User: What is the target, and where does the binder sit?

Model: The target is the UPF0235 protein Pfl04_08770 from Actinomycetes. The modelled site combines a strand bearing tyrosine and proline, nearby basic side chains and the C-terminal tail. All structures and binding outcomes here come from computation, not measurement.

User: Here is the target: MFTIAVRVKPGSSRTRVGGSYPGPHGPALVVAVNAPAVDGRATEAARRAIAEALELRAGAVTLRTGAASRDKVFEVEQPPPDLAERVSRLRDPAR

And the starting nanobody, also numbered sequentially along its chain: EVQLVESGGGLVQPGGSLTLSCAASGFTLSNYIMAWYRQAPGKKRELVAGIDISGNTVYMDSVKGRFTISRDNAKNSVYLQMNSLRAEDTAVYYCARIDDDDDVPEITWHWGQGTLVTVSS

In silico complex, binder last:
Amino acid sequence: MFTIAVRVKPGSSRTRVGGSYPGPHGPALVVAVNAPAVDGRATEAARRAIAEALELRAGAVTLRTGAASRDKVFEVEQPPPDLAERVSRLRDPAR
Amino acid sequence: EVQLVESGGGLVQPGGSLTLSCAASGFTLSNYIMAWYRQAPGKKRELVAGIDISGNTVYMDSVKGRFTISRDNAKNSVYLQMNSLRAEDTAVYYCARIDDDDDVPEITWHWGQGTLVTVSS
Repeated sequence: MFTIAVRVKPGSSRTRVGGSYPGPHGPALVVAVNAPAVDGRATEAARRAIAEALELRAGAVTLRTGAASRDKVFEVEQPPPDLAERVSRLRDPAR
Repeated sequence: EVQLVESGGGLVQPGGSLTLSCAASGFTLSNYIMAWYRQAPGKKRELVAGIDISGNTVYMDSVKGRFTISRDNAKNSVYLQMNSLRAEDTAVYYCARIDDDDDVPEITWHWGQGTLVTVSS
């Protein structure tokens, strides 16, 4: 079982995954989505963006906590062995 | 005017210690999430440590157990105690005030000018 702390930024002009935020669940991956914070739309957009950026199947990523919060925790089913490194590269890109 | 001024950087040997300070002016520090980020040559800034309004702290994995973030509200300052320093800790360290505004992302955060920490034998 693998969890990812995420800070969601709804209403962005485009979807972007990257950067780090000092969130309540630890260093959080920043996920900007082009979806409003209404009826779970930003959450679903963030879930899909995370799966895509980490090269996971769409069904592997599920929300664990934070349905009504920008500070969310997602869970990854059957994580590949290098998932922690993939997440770290997105939080702290080498540029 | 909001200002953040870092100090305490310098040259230190591996295994050594430094204390960084960030003096804040123009705002009440205890009302904001504060963080230290660092930027090594050729890399983007990365989160090192953060402290929220309630005093809860977070750390990047590579510094846990070695670095401690703290806040002194009476002095309107935030600190980073760095112990057991390694070559990989060499970077410019920046103090940041986190502004959580949905309409203006990270570009609305306030940053200090940075203080250089060099860990070299």

What holds them together?

Model: Binder Leu47, Val58 and Ile98 gather around target Pro22, with Ile98 also meeting target Tyr21. Binder Tyr37 hydrogen-bonds to the backbone of target Ser20, and Asp100 in CDR3 forms salt bridges with target Arg7 and Arg70. This nanobody is the template until a better design replaces it.

User: Might the N31D/D52T/V104E design be expected to bind more poorly?

Model: No; predicted binding is similar, so the template stays. None of the original residues has a steady target contact. The new Glu104 pairs with target Arg16, and binder Val58 reaches target Pro27, but these additions bring no apparent net gain.

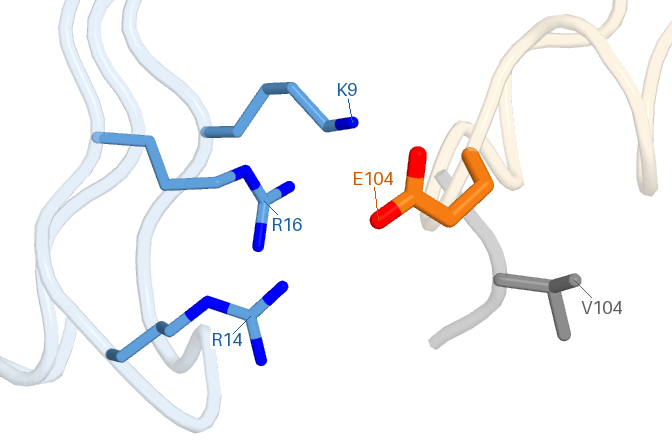
V104E near target Lys9, Arg14 and Arg16, with the old binder overlaid on the new pose (old side chain gray, new orange, target blue). Each close-up shows one of several predicted models, with close polar atoms joined by dashes; the text counts only contacts that most of the models share.

User: Would G50K/I98R/E106R outcompete the template?

Model: No, it is predicted to lose, and no reliable pose emerges. Binder Gly50 and Ile98 lie by target Pro22 in the template, so long, charged replacements may suit that nonpolar spot badly.

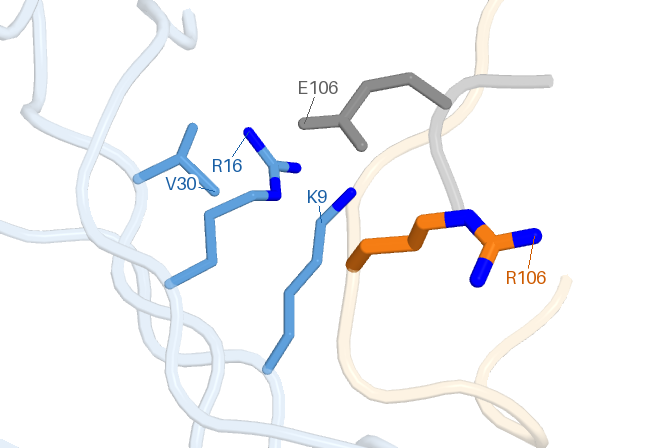
E106R overlaid on the template pose, near target Lys9, Arg16 and Val30.

User: Will D100F/P105A/W109L let the binder engage more strongly?

Model: No, less strongly by prediction, with its placement uncertain. Phenylalanine cannot make binder Asp100's salt bridges, while binder Pro105 and Trp109 only graze the target beforehand. Their separate effects are unknown.

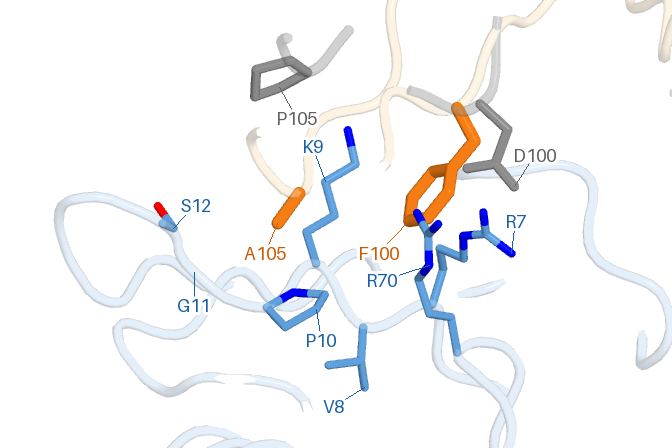
D100F/P105A overlaid on the template pose, near target Arg7, Lys9 and Arg70.

User: Is A35V/G50N/D100T predicted to be the better binder?

Model: No, predicted worse, without a dependable pose. Enlarging binder Ala35 and Gly50 may crowd target Pro22, and threonine lacks the charge that pairs with the target's arginines.

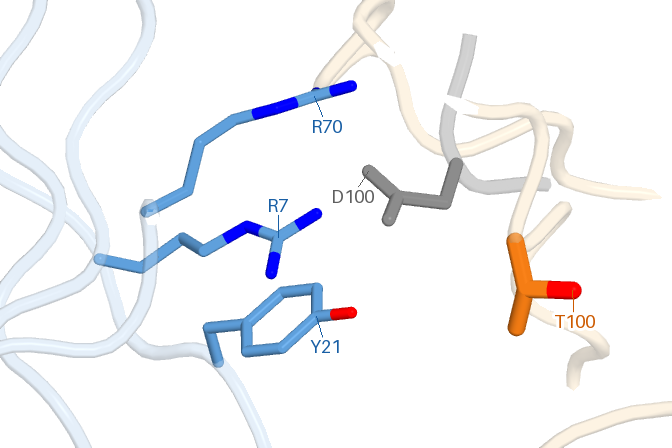
D100T overlaid on the template pose, near target Arg7, Tyr21 and Arg70.

User: Might Y59W/D100I/P105Q be expected to bind more poorly?

Model: No; similar binding is expected, and the template stays. In a shifted pose, binder Ile100 and Ile107 lean on target Tyr21, while binder Gln105 meets target Pro10 and hydrogen-bonds to target Arg70. These contacts may offset the lost salt bridges.

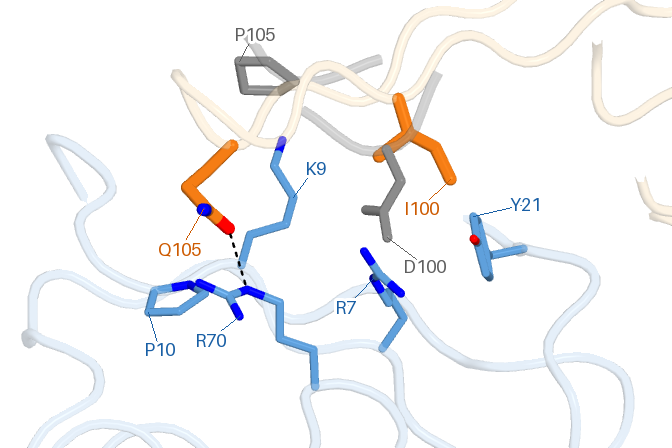
D100I/P105Q near target Arg7, Pro10, Tyr21 and Arg70.

User: Would A35L/I98V/D102Y outcompete the template?

Model: No, it is expected to lose, and its pose is unresolved. Enlarging binder Ala35 while shortening Ile98 may spoil the fit around target Pro22. Binder Asp102 has no steady contact to give up.

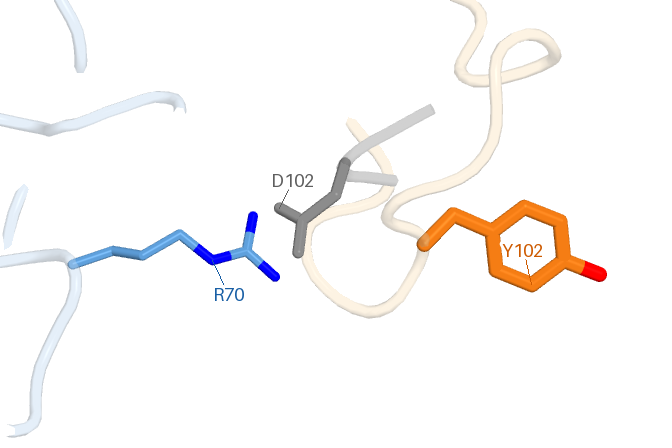
D102Y overlaid on the template pose, near target Arg70.

User: Will Y59I/D100N/P105D let the binder engage more strongly?

Model: Yes, far more strongly by prediction, and it becomes the template. Where binder Pro105 only brushes target Lys9, Asp105 hydrogen-bonds to target Ser12 and Ser13. Aspartate offers a backbone NH and a carboxylate, both absent from proline, which plausibly suits this polar loop. Binder Asn100 trades the salt bridges for a hydrogen bond and packing with target Tyr21. The pose shifts, bringing binder Ile33 against target Tyr21 and Pro22, while binder position 59 stays peripheral.

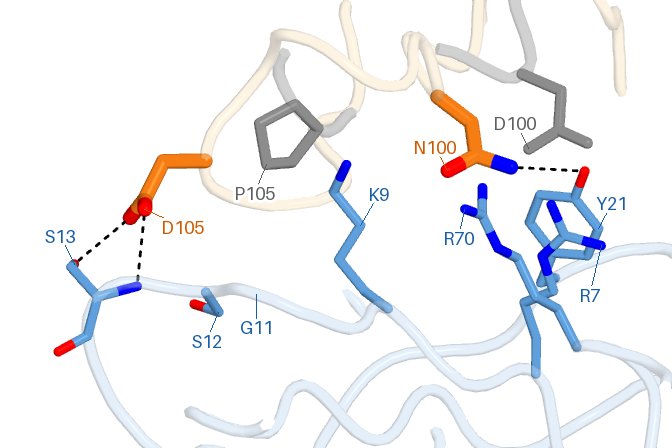
D100N/P105D near target Arg7, Ser12, Ser13 and Tyr21.

User: Is N100I/I107E/W109L predicted to be the better binder?

Model: No, predicted far worse, with no trustworthy pose. In the new template, binder Ile107 covers target Tyr21 and Val30, and binder Trp109 spans target Gly19, Val30 and Pro93. Charging one and shrinking the other probably undermines this nonpolar patch.

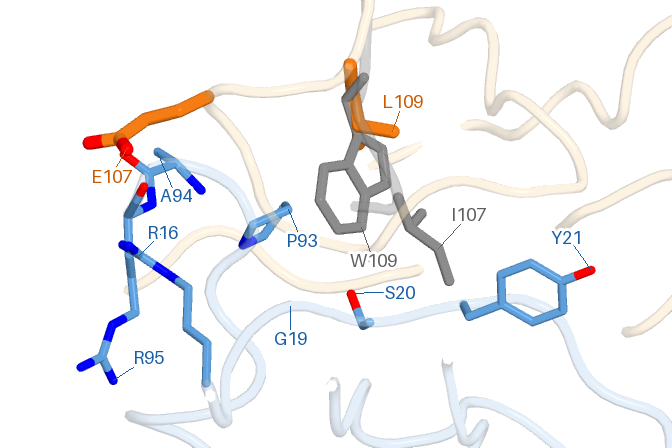
I107E/W109L overlaid on the template pose, near target Gly19, Tyr21 and Pro93.

User: Might N100W/D105W/W109Y be expected to bind more poorly?

Model: Yes, much poorer binding is expected. Binder Trp100 spreads over target Arg7, Val8, Lys9, Tyr21 and Val30, but binder Trp105 loses the serine hydrogen bonds, and Tyr109 no longer covers target Gly19 or Val30. Broad new packing apparently cannot repay those losses.

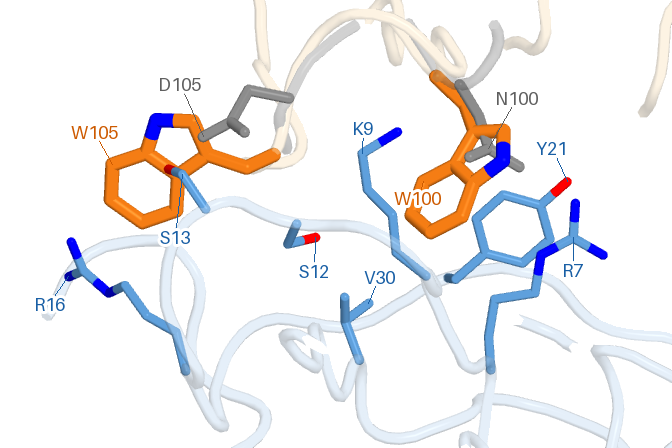
N100W/D105W near target Lys9, Ser12, Ser13 and Tyr21.

User: Would D101E/D105G/E106S outcompete the template?

Model: No, it is predicted to lose heavily. Binder Gly105 drops the bonds to target Ser12 and Ser13, probably the main cost, since the other two positions start with only glancing contacts. A new salt bridge from binder Asp102 to target Arg7 does not rescue it.

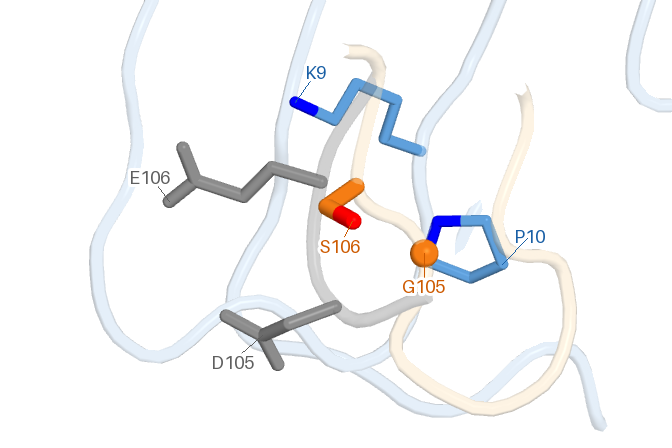
D105G/E106S near target Lys9 and Pro10, with the old binder overlaid on the new pose.

User: Will G50N/N100K/V104Y let the binder engage more strongly?

Model: No, far less strongly by prediction, and its placement is unclear. Binder Lys100 would bring positive charge near target Arg7 and Lys9, and binder Asn50 may crowd target Pro22. Binder Val104 bonds to target Lys9 through its backbone, so tyrosine's effect is hard to infer.

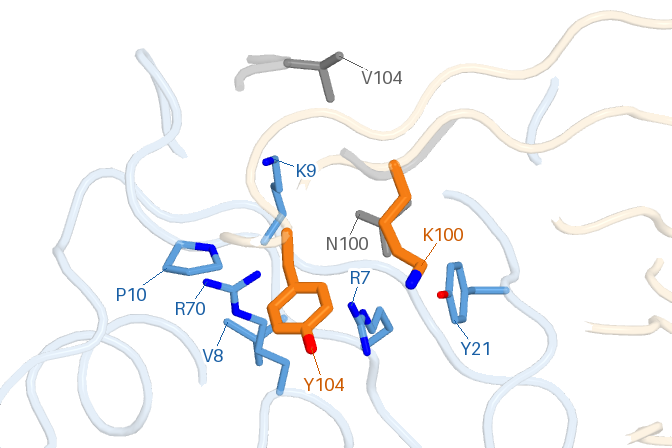
N100K/V104Y overlaid on the template pose, near target Arg7, Lys9 and Tyr21.

User: Is I33P/V104A/I107V predicted to be the better binder?

Model: No, predicted far worse, with no settled pose. Both binder isoleucines rest against target Tyr21 in the template. Smaller replacements may loosen that fit, and proline may also distort CDR1.

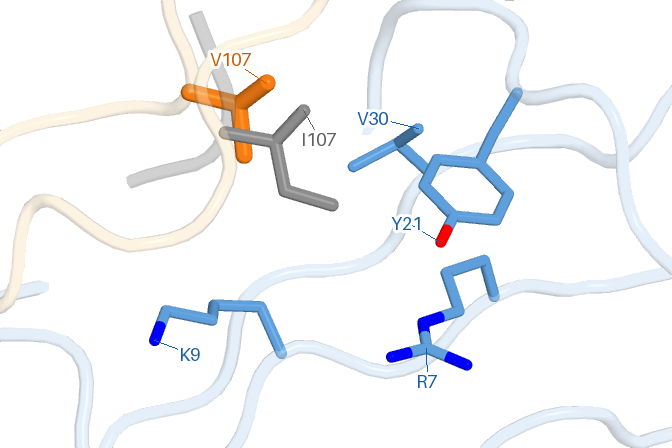
I107V overlaid on the template pose, near target Lys9, Tyr21 and Val30.

User: Might G50H/D102S/E106M be expected to bind more poorly?

Model: Yes, far poorer binding is expected, and the pose is doubtful. The binder gives up Asp102's salt bridge to target Arg70 and Glu106's charge near target Arg14 and Arg16. Histidine may also be too bulky beside target Pro22.

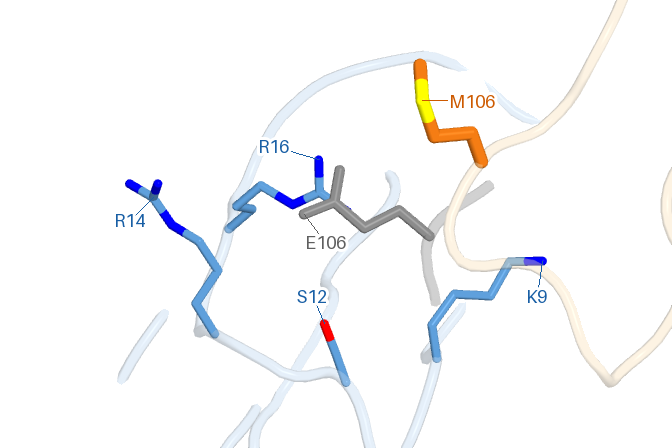
E106M near target Lys9, Ser12, Arg14 and Arg16.

User: Would I33W/I59K/D105S outcompete the template?

Model: No, it is expected to lose by a wide margin, with no reliable placement. Serine may be too short to reproduce binder Asp105's bonds to target Ser13, and tryptophan may overfill binder Ile33's place against target Tyr21 and Pro22.

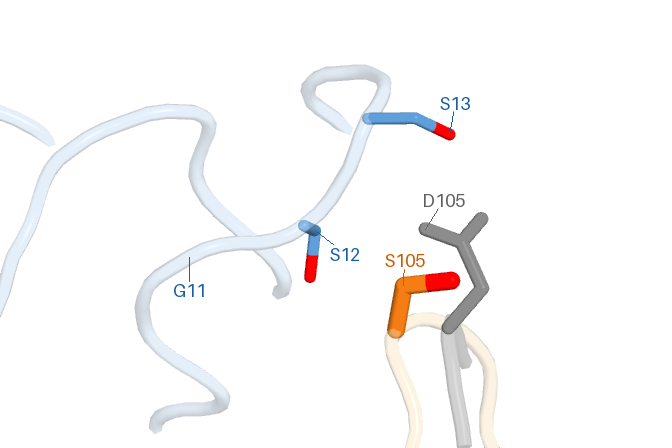
D105S near target Gly11, Ser12 and Ser13.

User: Will I33Y/N100M/W109H let the binder engage more strongly?

Model: No, much weaker engagement is predicted, with the pose unresolved. Methionine is a poor substitute for binder Asn100's hydrogen bond to target Tyr21, and histidine offers less surface than tryptophan to target Val30 and Pro93. Either could contribute, as could the bulkier binder Tyr33.

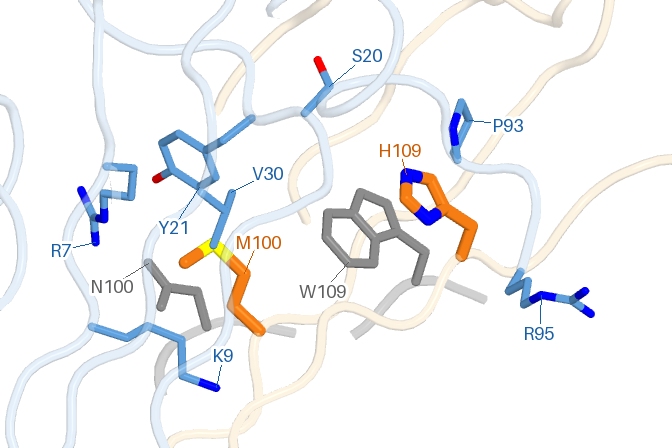
N100M/W109H near target Ser20, Tyr21, Val30 and Pro93.

User: Is V58Y/V104A/D105P predicted to be the better binder?

Model: No, predicted far worse. Binder Tyr58 keeps most of valine's contacts, but binder Ala104 and Pro105 let go of target Lys9, Ser12 and Ser13. Binder Trp109 also loses its bond to the backbone of target Ser20, suggesting a loosened CDR3.

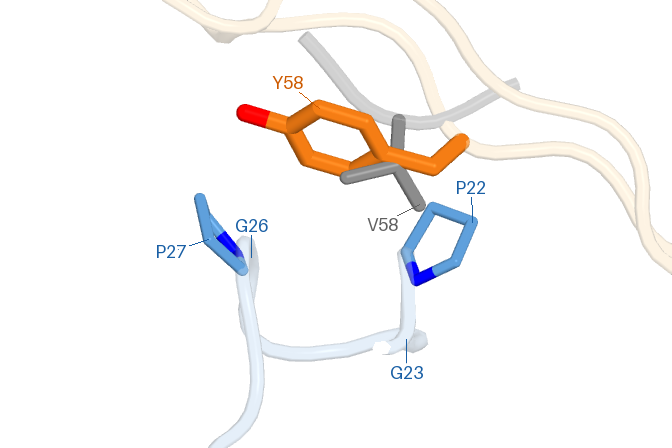
V58Y near target Pro22, Gly23, Gly26 and Pro27.

User: Might I98V/D105P/W109L be expected to bind more poorly?

Model: Yes, much poorer binding is expected, without a credible pose. Proline cannot supply binder Asp105's hydrogen bonds, and the other changes probably thin the packing on target Tyr21, Pro22 and Val30.

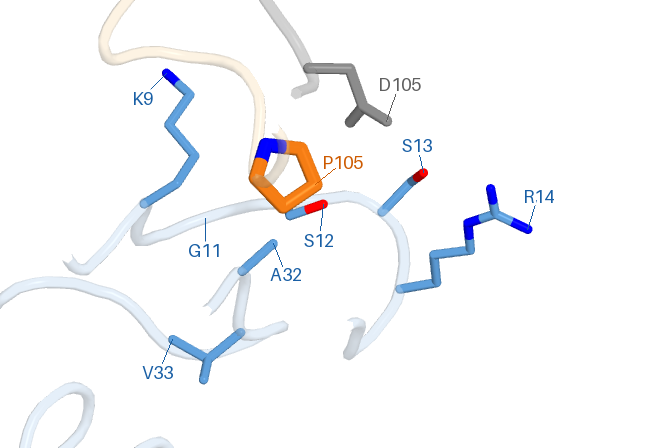
D105P overlaid on the template pose, near target Lys9, Ser12 and Ser13.

User: Would I33V/I59Y/N100D outcompete the template?

Model: Yes, plausibly it would: it is predicted better and becomes the template. Binder Asp100 exchanges asparagine's contacts with target Tyr21 for salt bridges to target Arg7 and Lys9. Binder Val33 keeps target Pro22 but leaves Tyr21, and binder position 59 still only skims target Pro27. Charge pairing is the likeliest explanation, though it is not isolated.

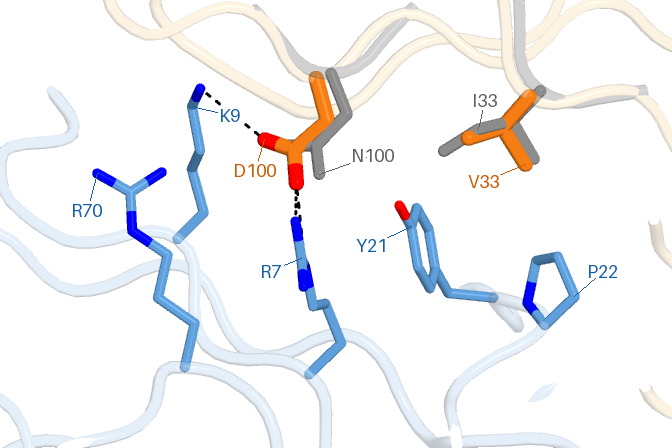
I33V/N100D near target Arg7, Lys9, Tyr21 and Pro22.

User: Which design is best overall?

Model: That last one, predicted to bind far better than the start, with a confidently modelled interface. Binder positions 59 and 100 are back to their original residues, leaving I33V/P105D as the net change: EVQLVESGGGLVQPGGSLTLSCAASGFTLSNYVMAWYRQAPGKKRELVAGIDISGNTVYMDSVKGRFTISRDNAKNSVYLQMNSLRAEDTAVYYCARIDDDDDVDEITWHWGQGTLVTVSS

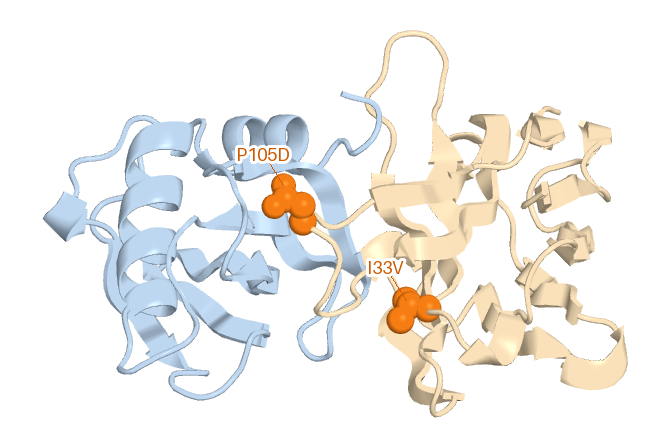
The whole complex, with the target pale blue, the binder pale orange and the I33V/P105D side chains as orange spheres.

User: What does this target want from a binder?

Model: The predictions favor a snug nonpolar center. Binder Val33, Leu47, Val58 and Ile98 surround target Pro22, binder Ile107 covers target Tyr21 and Val30, and the large ring of binder Trp109 reaches target Gly19, Val30 and Pro93. Binder Tyr37 and Trp109 also hydrogen-bond to the backbone of target Ser20.

Beside that center, they favor an acidic CDR3. Binder Asp105 bonds to target Ser12 and Ser13, and every design replacing it is predicted far worse. Binder Asp100 pairs with target Arg7 and Lys9, binder Asp102 with target Arg70, and binder Glu106 with target Arg14. Position 100 has some latitude, since asparagine and isoleucine each appear in a design that holds its ground or gains.

The predictions disfavor enlarging binder Gly50, shrinking Ile98, Ile107 or Trp109, and adding positive charge to CDR3. Because every design combines changes, these are patterns across designs, with no single change's effect established.